# Design review: a 64-residue minibinder against a NIPSNAP domain-containing protein

The surface the binder covers belongs to a NIPSNAP domain-containing protein from Pseudomonadota, and it is a largely hydrophobic patch with charged residues set around it. Every structure here is a computed model, and whether a mutation helped or hurt binding was likewise predicted, never measured.

Target sequence: MHQQPKDSILSQIFIELYSYRPAWIALQPDERARFSDGVQAALVELTSNGVEVIGWGFNDLEADRRAPYDFFCIYRVPSFEFQRAFDDAVAASGWHDFFEQHSVSGALAAPAEILAANVALRRPEPHA

Starting binder sequence: MMREELRELLRRARRDGAPEEPVEEAAEIFEKYKDEEDPMYLRYYAFFYGVKLVVAAVKARERR

Here is the predicted structure of the unmutated complex.
Amino acid sequence: MHQQPKDSILSQIFIELYSYRPAWIALQPDERARFSDGVQAALVELTSNGVEVIGWGFNDLEADRRAPYDFFCIYRVPSFEFQRAFDDAVAASGWHDFFEQHSVSGALAAPAEILAANVALRRPEPHA
Amino acid sequence: MMREELRELLRRARRDGAPEEPVEEAAEIFEKYKDEEDPMYLRYYAFFYGVKLVVAAVKARERR
Repeated sequence: MHQQPKDSILSQIFIELYSYRPAWIALQPDERARFSDGVQAALVELTSNGVEVIGWGFNDLEADRRAPYDFFCIYRVPSFEFQRAFDDAVAASGWHDFFEQHSVSGALAAPAEILAANVALRRPEPHA
Repeated sequence: MMREELRELLRRARRDGAPEEPVEEAAEIFEKYKDEEDPMYLRYYAFFYGVKLVVAAVKARERR
């Protein structure tokens, strides 16, 4: 039931969570390298146009309450509209044939804002 | 035939006012490689040019 801030918020965090699909594992290394060259070129285009790559990383295997994903990619993007359009390009590329994706995104907020919102949650009506 | 997802990407870029040149460039590449035997070449081009389309459309929208 939370509403997003108004469209004037320019800083948006976007986190992609990926797992390898069998089709990726079945590729030869040179095939993977060719696809990865395209991804690297796309990252340059993105960073030249307002995307900040905060970082990519492997998901620690021994982490408590570990999310069931292999690696993650963290970006600051210029807007939710940009993020949605980027998601469309990723999907159209066939990326999801090789990687299962889930995402987390939202405008950054101070911890106090989130805690206050958590406190203020309206109790749900007694029904499903 | 070009994949429907790539056709939709082109339609959205045109609707959003992307310049003709990047749209035509991407469309030519998508058509050229639509039947490529090695699907990795299509995916490489689709991803790179798809991102270029998105960037071009967003820049056009920012100009209003």

On the target, small residues (A41, A42, A85, A89, A92, S93) lie among larger hydrophobic ones (F35, L46, F82, F86, W95, F98). Acidic residues E31, D37, E45, E81, D88 and D97 are spread through the site, with R34 as a basic neighbour. The binder is three helices joined by short loops. The starting binder could not be placed reliably on this surface, so its contacts could not be read. Below, "the reference" is the best design so far.

## 1. V23I + M40P + K59P

When V23I + M40P + K59P went into the binder, predicted affinity for the target fell. V23 is in helix 2 of the binder, M40 and K59 in helix 3. Neither the reference nor the variant had a dependable placement, so no contact explains the result. Proline fits poorly inside a helix, which may have counted against two of the three mutations. The starting design remained the reference.

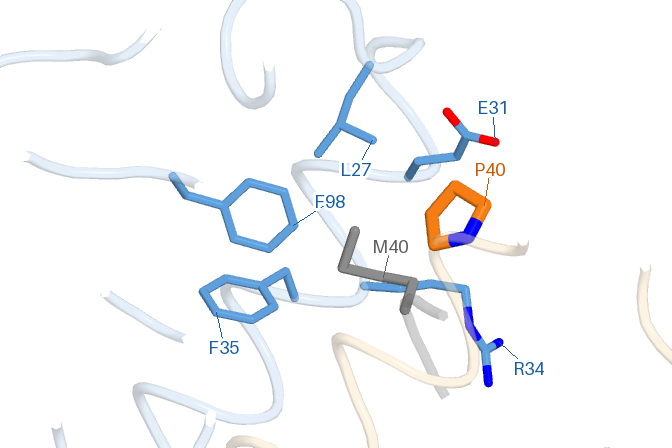
M40P in the binder, with the old side chain in gray, the new one in orange and target residues L27, E31, R34, F35 and F98 in blue. Only one of the repeated predictions is pictured each time, with dashes for its possible hydrogen bonds; the discussion ignores those that don't recur across predictions.

## 2. L6R + F47H

Carrying L6R + F47H, the binder was predicted to be impaired in binding relative to the reference. L6 is in helix 1 and F47 in helix 3. Contacts were again unreadable on both sides of the comparison. Both mutations replaced a hydrophobic side chain with a more polar one, a likely handicap if those positions faced the hydrophobic patch. Neither was kept.

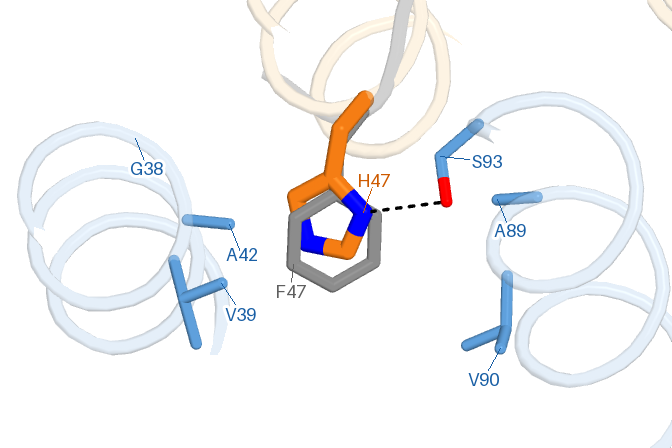
F47H in the binder, near target residues G38, V39, A42, A89, V90 and S93.

## 3. Y44E

Scoring Y44E suggested better binding to the target. Position 44 lies in helix 3, and the variant could be placed with confidence where the reference could not. In the model, E44 rested against the target's R34 and formed a salt bridge with it. The opposite charges probably helped, though without earlier contacts the gain cannot be traced further. Y44E was carried forward.

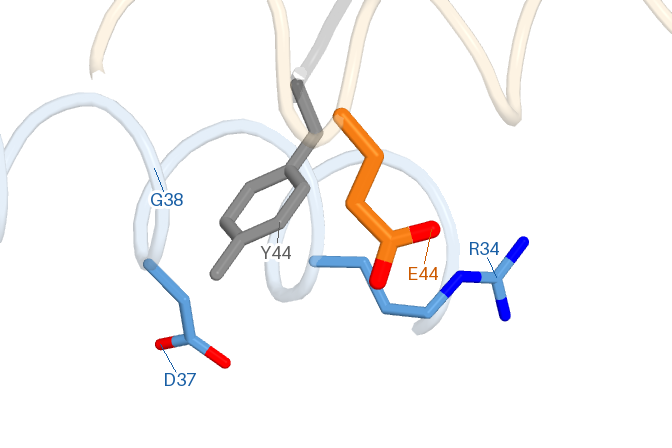
Y44E in the binder, near target residues R34, D37 and G38.

## 4. K34E + E44R + F48L + V55I

Predicted binding after K34E + E44R + F48L + V55I was stronger. Position 34, in helix 2, had no steady target contact before or after. In helix 3, R44 still lay against the target's R34 but gave up the salt bridge, and L48 kept F48's contact with A41. I55 held N49 and F82 and added E45. Nearby, K52 gained a salt bridge with E45 while V51 let go of that residue.

The new opposite-charge pairing at E45 may have offset the one lost at R34, but the four mutations were not separated. All four were carried forward.

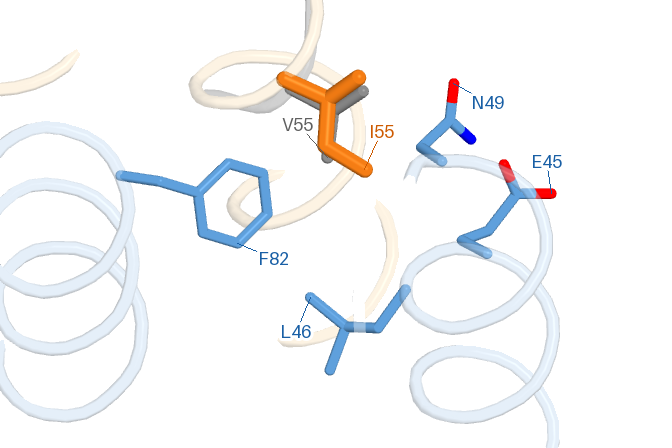
V55I in the binder, near target residues E45, L46, N49 and F82.

## 5. E5D

When E5D was put into the binder, predicted affinity for the target fell. E5, in helix 1, had rested against the target's A92, whereas D5 only grazed it. Elsewhere Y41 gained contact with R34 and F47 lost F86. Aspartate keeps the charge but is shorter, which may explain the weaker touch. The reference stayed as it was.

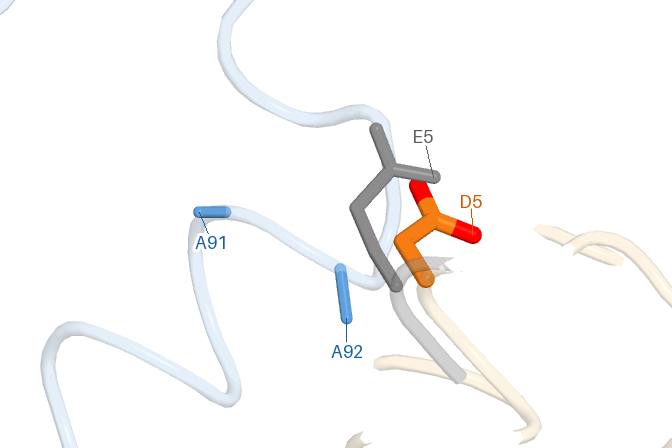
E5D in the binder, near target residues A91 and A92.

## 6. E37D + R43E + A60R

Carrying E37D + R43E + A60R, the binder was predicted to be severely impaired relative to the reference. Loop residue E37 and helix 3 residue A60 had no steady target contact. R43, also in helix 3, had covered F35, G94 and F98 and formed a salt bridge with D97. The variant gave no dependable placement, so its new contacts are unknown. A glutamate at 43 would put like charge near D97, a plausible part of the loss. None of the three was kept.

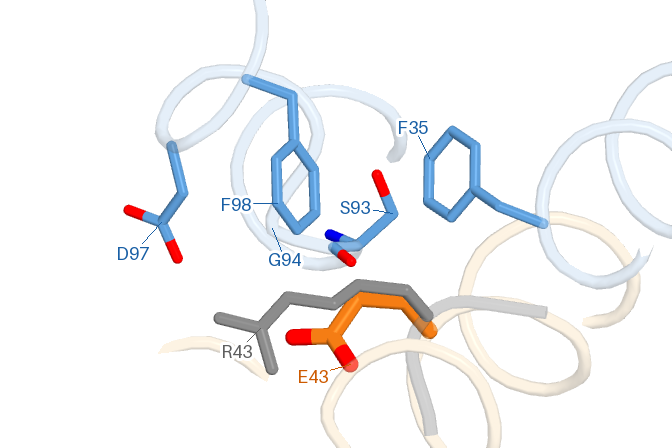
R43E in the binder, near target residues F35, S93, G94, D97 and F98.

## 7. R12L + R44Q + V51M + I55L

Scoring R12L + R44Q + V51M + I55L suggested far poorer binding to the target. In helix 1, L12 still touched D88 but could not keep R12's salt bridge with it. In helix 3, Q44 moved from R34 to G38, M51 kept A42, L46 and F86 while adding A89, and L55 kept its contacts and added L46. F47 exchanged F86 for W95, V54 reached F82, and R15 came near the like-charged R84 of the target.

More hydrophobic contact therefore did not bring better predicted binding. The lost charge pairing at D88 is one possible reason, but the mutations came together. The reference was unchanged.

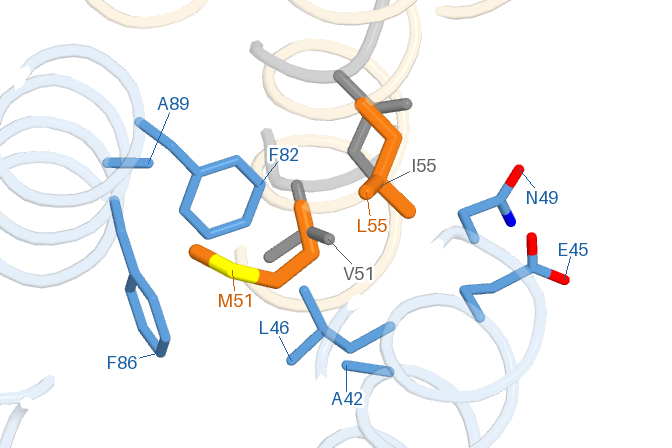
V51M and I55L in the binder, near target residues A42, E45, L46, N49, F82, F86 and A89.

## 8. L6Y

Binding after L6Y was predicted to be weaker. L6, in helix 1, had sat snugly against the target's A92, while Y6 made only slight contact. Y41 gained R34 and V54 gained F82, but R44 lost R34. Tyrosine's larger, partly polar side chain may suit this spot beside a small alanine less well than leucine. L6 was retained.

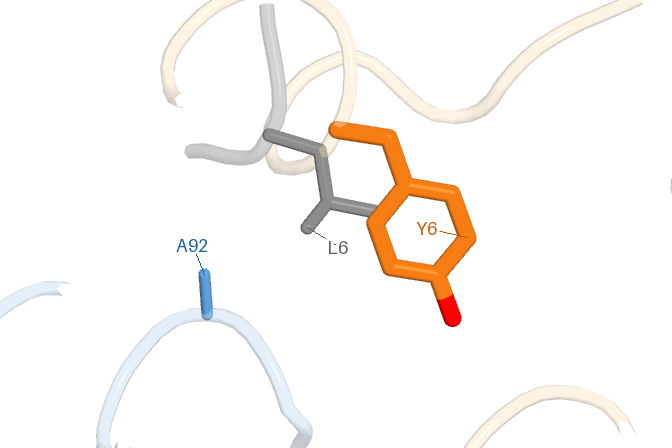
L6Y in the binder, near target residue A92.

## 9. F47M + K52E + V54A + K59L

When F47M + K52E + V54A + K59L went into the binder, predicted affinity for the target fell sharply. All four positions are in helix 3. F47 had filled a pocket formed by V39, A42, F86, A89, V90 and S93; K52 had paired with E45; V54 had covered A85 and A89; and K59 had hydrogen-bonded to N49. The variant could not be placed reliably. Glutamate at 52 would set like charges against each other at E45, a likely contributor among several. The reference kept all four original residues.

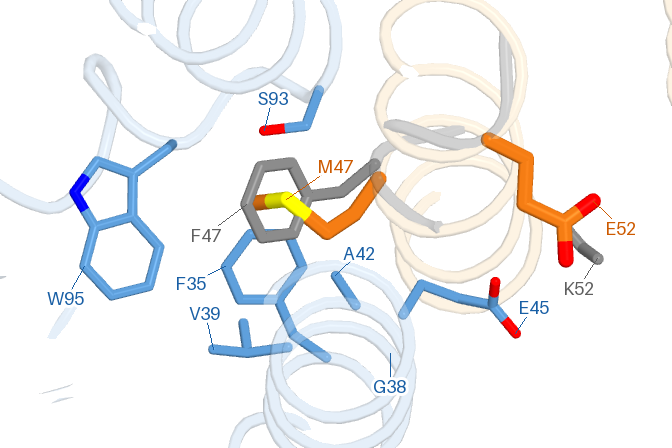
F47M and K52E in the binder, near target residues F35, G38, V39, A42, E45, S93 and W95.

## 10. L6M + D38Y + F47R + L48A

Carrying L6M + D38Y + F47R + L48A, the binder was predicted to bind far less well than the reference. Before the change, L6 covered A92, loop residue D38 had a salt bridge with R34, F47 filled its hydrophobic pocket, and L48 lay on A41. No trustworthy contacts were available afterward. A charged arginine in place of F47 would be poorly matched to that pocket, though the other three changes may also have mattered. The variant was set aside.

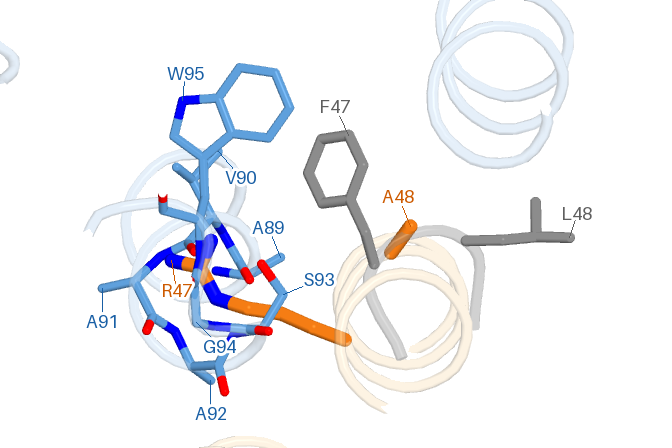
F47R and L48A in the binder, with the variant laid onto the earlier design's pose, near target residues A89, V90, A91, A92, S93, G94 and W95.

## 11. L9F + R44D + L48A + K59H

Scoring L9F + R44D + L48A + K59H suggested much poorer binding to the target. The reference had L9 of helix 1 against D88 and A89, and three helix 3 contacts: R44 on R34, L48 on A41, and K59 hydrogen-bonded to N49. The variant's placement was too uncertain to show what replaced them. Alanine at 48 offers less hydrophobic surface than leucine, which may have contributed, but no single mutation can be blamed. The reference stood.

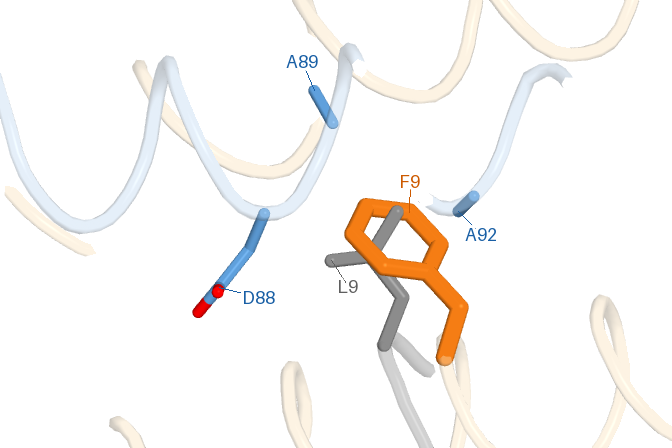
L9F in the binder, near target residues D88, A89 and A92.

## 12. M1S + V51I + V58Y

Predicted binding after M1S + V51I + V58Y was stronger. Position 1, at the start of the binder chain, had no steady target contact either way. In helix 3, I51 kept V51's contacts with A42, L46 and F86, while Y58 held F82 and reached P78 as well. V54 gained F82, but D38 lost its salt bridge with R34. Tyrosine's larger aromatic side chain probably helped it span P78 and F82, although its share of the gain was not isolated. All three mutations joined the reference.

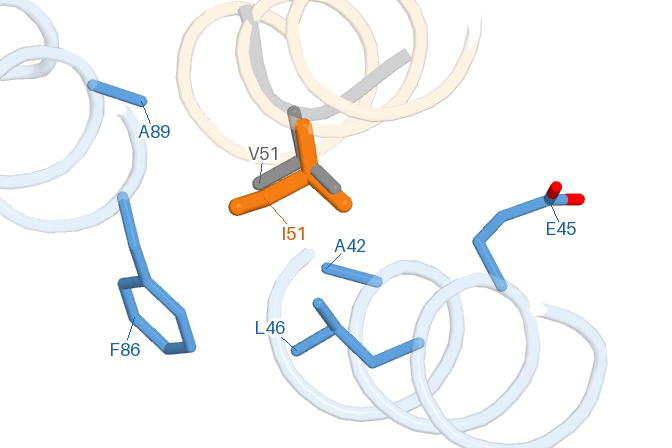
V51I in the binder, near target residues A42, E45, L46, F86 and A89.

## 13. R43N + F47M + V54L + Y58V

When R43N + F47M + V54L + Y58V was put into the binder, predicted affinity for the target dropped steeply. In the reference, R43 touched F35, D97 and F98, used its side chain to hydrogen-bond to the backbone of G94, and formed a salt bridge with D97. F47 filled its pocket, V54 covered F82 and A85, and Y58 bridged P78 and F82. The variant's contacts could not be read. Asparagine has no charge to pair with D97, one likely cost among four changes. None was adopted.

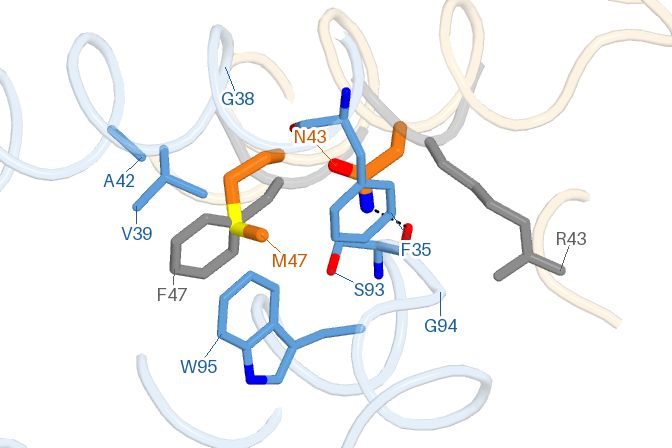
F47M and R43N in the binder, near target residues F35, G38, V39, A42, S93, G94 and W95.

## 14. E5S + L9R + M40S + I55G

Carrying E5S + L9R + M40S + I55G, the binder was predicted to be impaired in binding relative to the reference. S5 kept its contact with A92, and R9 kept D88 and A92 but lost A89. S40 left F35 and F98 for E31 and a hydrogen bond to R34. G55 merely brushed N49, losing E45 and F82. D38 regained its salt bridge with R34 but sat close to the like-charged E31, and Y41 touched R34.

The smaller side chains at 40 and 55 left less hydrophobic cover, which may have outweighed the new polar contacts. The reference did not change.

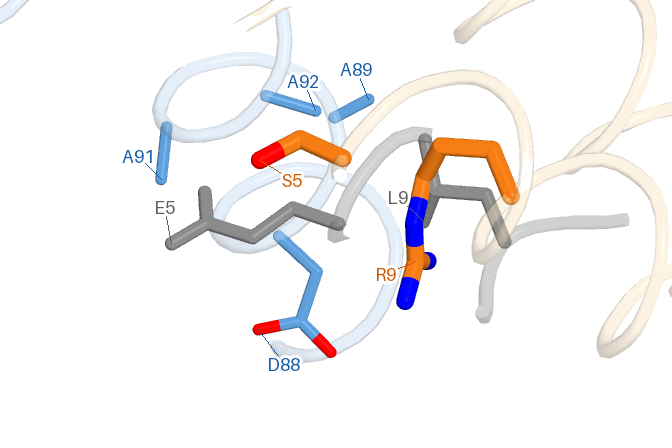
L9R and E5S in the binder, near target residues D88, A89, A91 and A92.

## 15. M40L

Scoring M40L suggested far poorer binding to the target. L40, in helix 3, kept M40's contacts with F35 and F98 and added E31. R43 gained G94, R44 made a side-chain hydrogen bond to the backbone of R34, and V54 gained F86. Against that, F47 lost F86 and I55 lost F82. These shifts do not account for so large a predicted loss. M40 was retained.

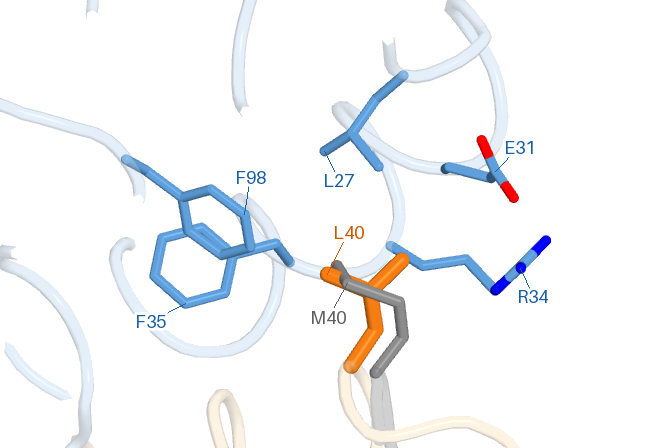
M40L in the binder, near target residues L27, E31, R34, F35 and F98.

## 16. R12E + R43I + L48V + I51A

Binding after R12E + R43I + L48V + I51A was predicted to be much weaker. R12 and R43 had formed salt bridges with D88 and D97, L48 had covered A41 and A42, and I51 had rested on A42, L46 and F86. No reliable contacts were available for the variant. Both arginine replacements removed positive charge opposite acidic target residues, a probable but unisolated cause. The reference kept its original residues.

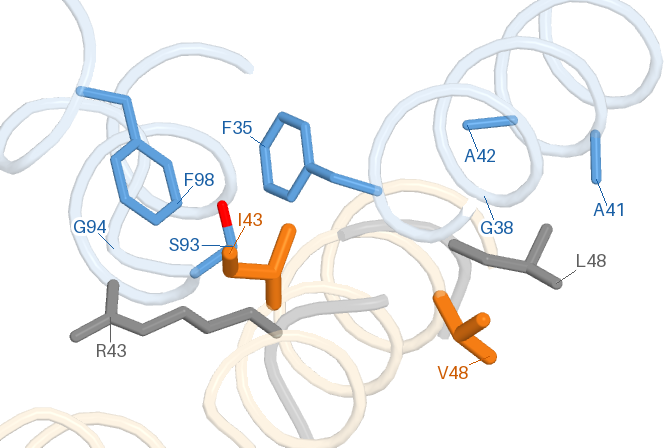
R43I and L48V in the binder, with the variant laid onto the earlier design's pose, near target residues F35, G38, A41, A42, S93, G94 and F98.

## 17. L9K + A46G

When L9K + A46G went into the binder, predicted affinity for the target fell heavily. K9 touched the same residues as L9: D88, A89 and A92. In helix 3, G46 only skimmed S93, where A46 had rested firmly. D38 regained its salt bridge with R34. Lysine's charge may be less at home beside A89 and A92, even with D88 nearby, but the contacts explain the size of the loss only in part. Neither mutation was kept.

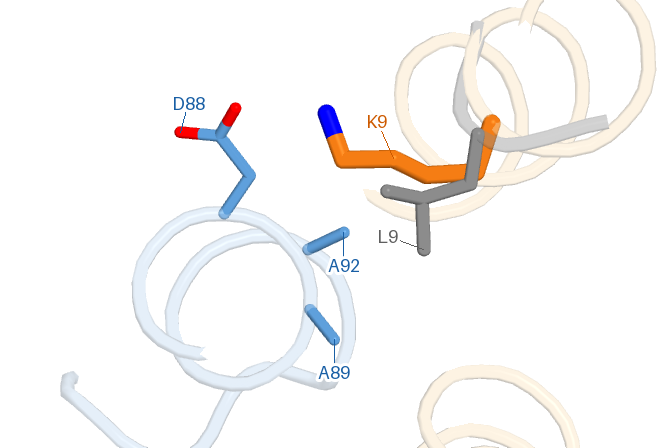
L9K in the binder, near target residues D88, A89 and A92.

## 18. M2Q + A46V

Carrying M2Q + A46V, the binder was predicted to be badly impaired relative to the reference. In helix 1, Q2 left S93 and touched A92 only lightly. V46 kept S93 and added A92, but L6 lost A92, L9 lost D88 and F47 lost F86. D38 paired with R34 while sitting near E31, and Y41 reached R34. Valine is bulkier than alanine and may have crowded its neighbours, though M2Q was not tested apart from it. The reference remained in place.

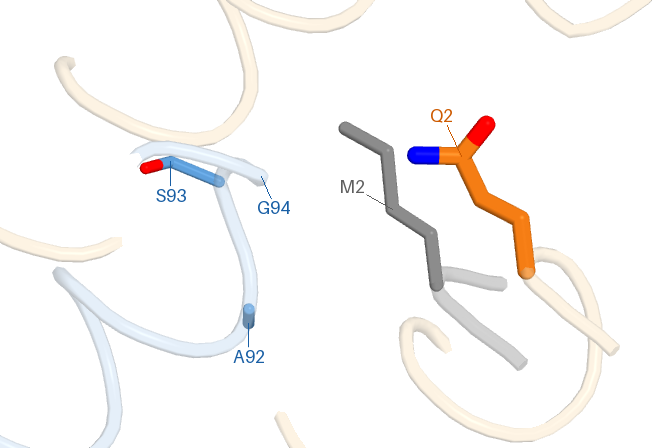
M2Q in the binder, near target residues A92, S93 and G94.

## 19. E5D + P22L

Scoring E5D + P22L suggested better binding to the target. D5 kept E5's contact with A92, and position 22, in helix 2, had no steady target contact before or after. D38 gained a salt bridge with R34, Y41 gained contact with R34, and R44's side chain hydrogen-bonded to the backbone of R34. L9 lost D88 and A92, and F47 lost F86.

Similar gains around R34 also appeared in poorer variants, so they do not explain this result. Leucine suits a helix better than proline, which may have steadied the binder itself. E5D alone had weakened predicted binding in an earlier reference, so its effect seems to depend on context. Both mutations were carried forward.

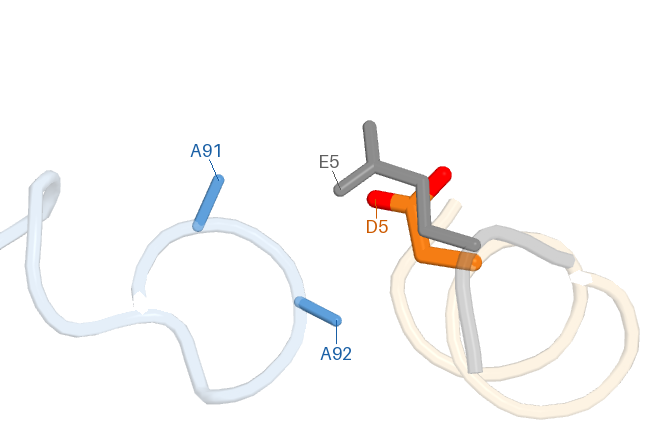
E5D in the binder, near target residues A91 and A92.

## The final design

The variant with E5D + P22L was the best overall, and its predicted binding was far better than that of the starting design. It combined M1S, E5D, P22L, K34E, Y44R, F48L, V51I, V55I and V58Y.

Final binder sequence: SMREDLRELLRRARRDGAPEELVEEAAEIFEKYEDEEDPMYLRRYAFLYGIKLVIAAYKARERR

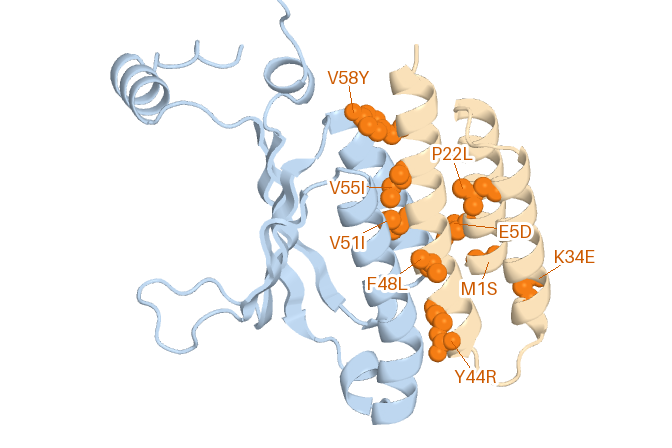
The whole final complex, with the target in pale blue, the binder in pale orange and the side chains that differ from the start as orange spheres.

## What this target wants from a binder

The predictions favor a hydrophobic core from helix 3 of the binder. F47 is its centre, lying against the target's F35, V39, A42, V90, S93 and W95; histidine, methionine and arginine there all appeared in poorer combinations. Around it, the best design uses L48 on A41 and A42, I51 on A42, L46 and F86, I55 on E45, L46 and N49, and Y58 on P78 and F82. Cutting L48, I51 or I55 back to something smaller came only with predicted losses, always alongside other mutations.

Positive charge belongs opposite the acidic residues: R12 at D88, R43 at D97 and K52 at E45. Every variant that removed one of these charges was predicted to be worse, though never in isolation. Position 44 is less simple. Glutamate helped when tested alone, yet arginine was part of a better combination, and in the final model it pairs with D37.

Helix 1 needs a close, modest fit. L6 is favored over tyrosine at A92 by a direct test, and a charged residue at position 9 came only with losses. Position 46 favors alanine, since both glycine and valine accompanied large drops. M40 is best left alone: even leucine, tested singly, was predicted to be far worse, for reasons the contacts do not reveal.

The main things to avoid are polar or charged replacements in the hydrophobic core, negative charge facing D88, D97 or E45, and the assumption that more contacts mean stronger predicted binding.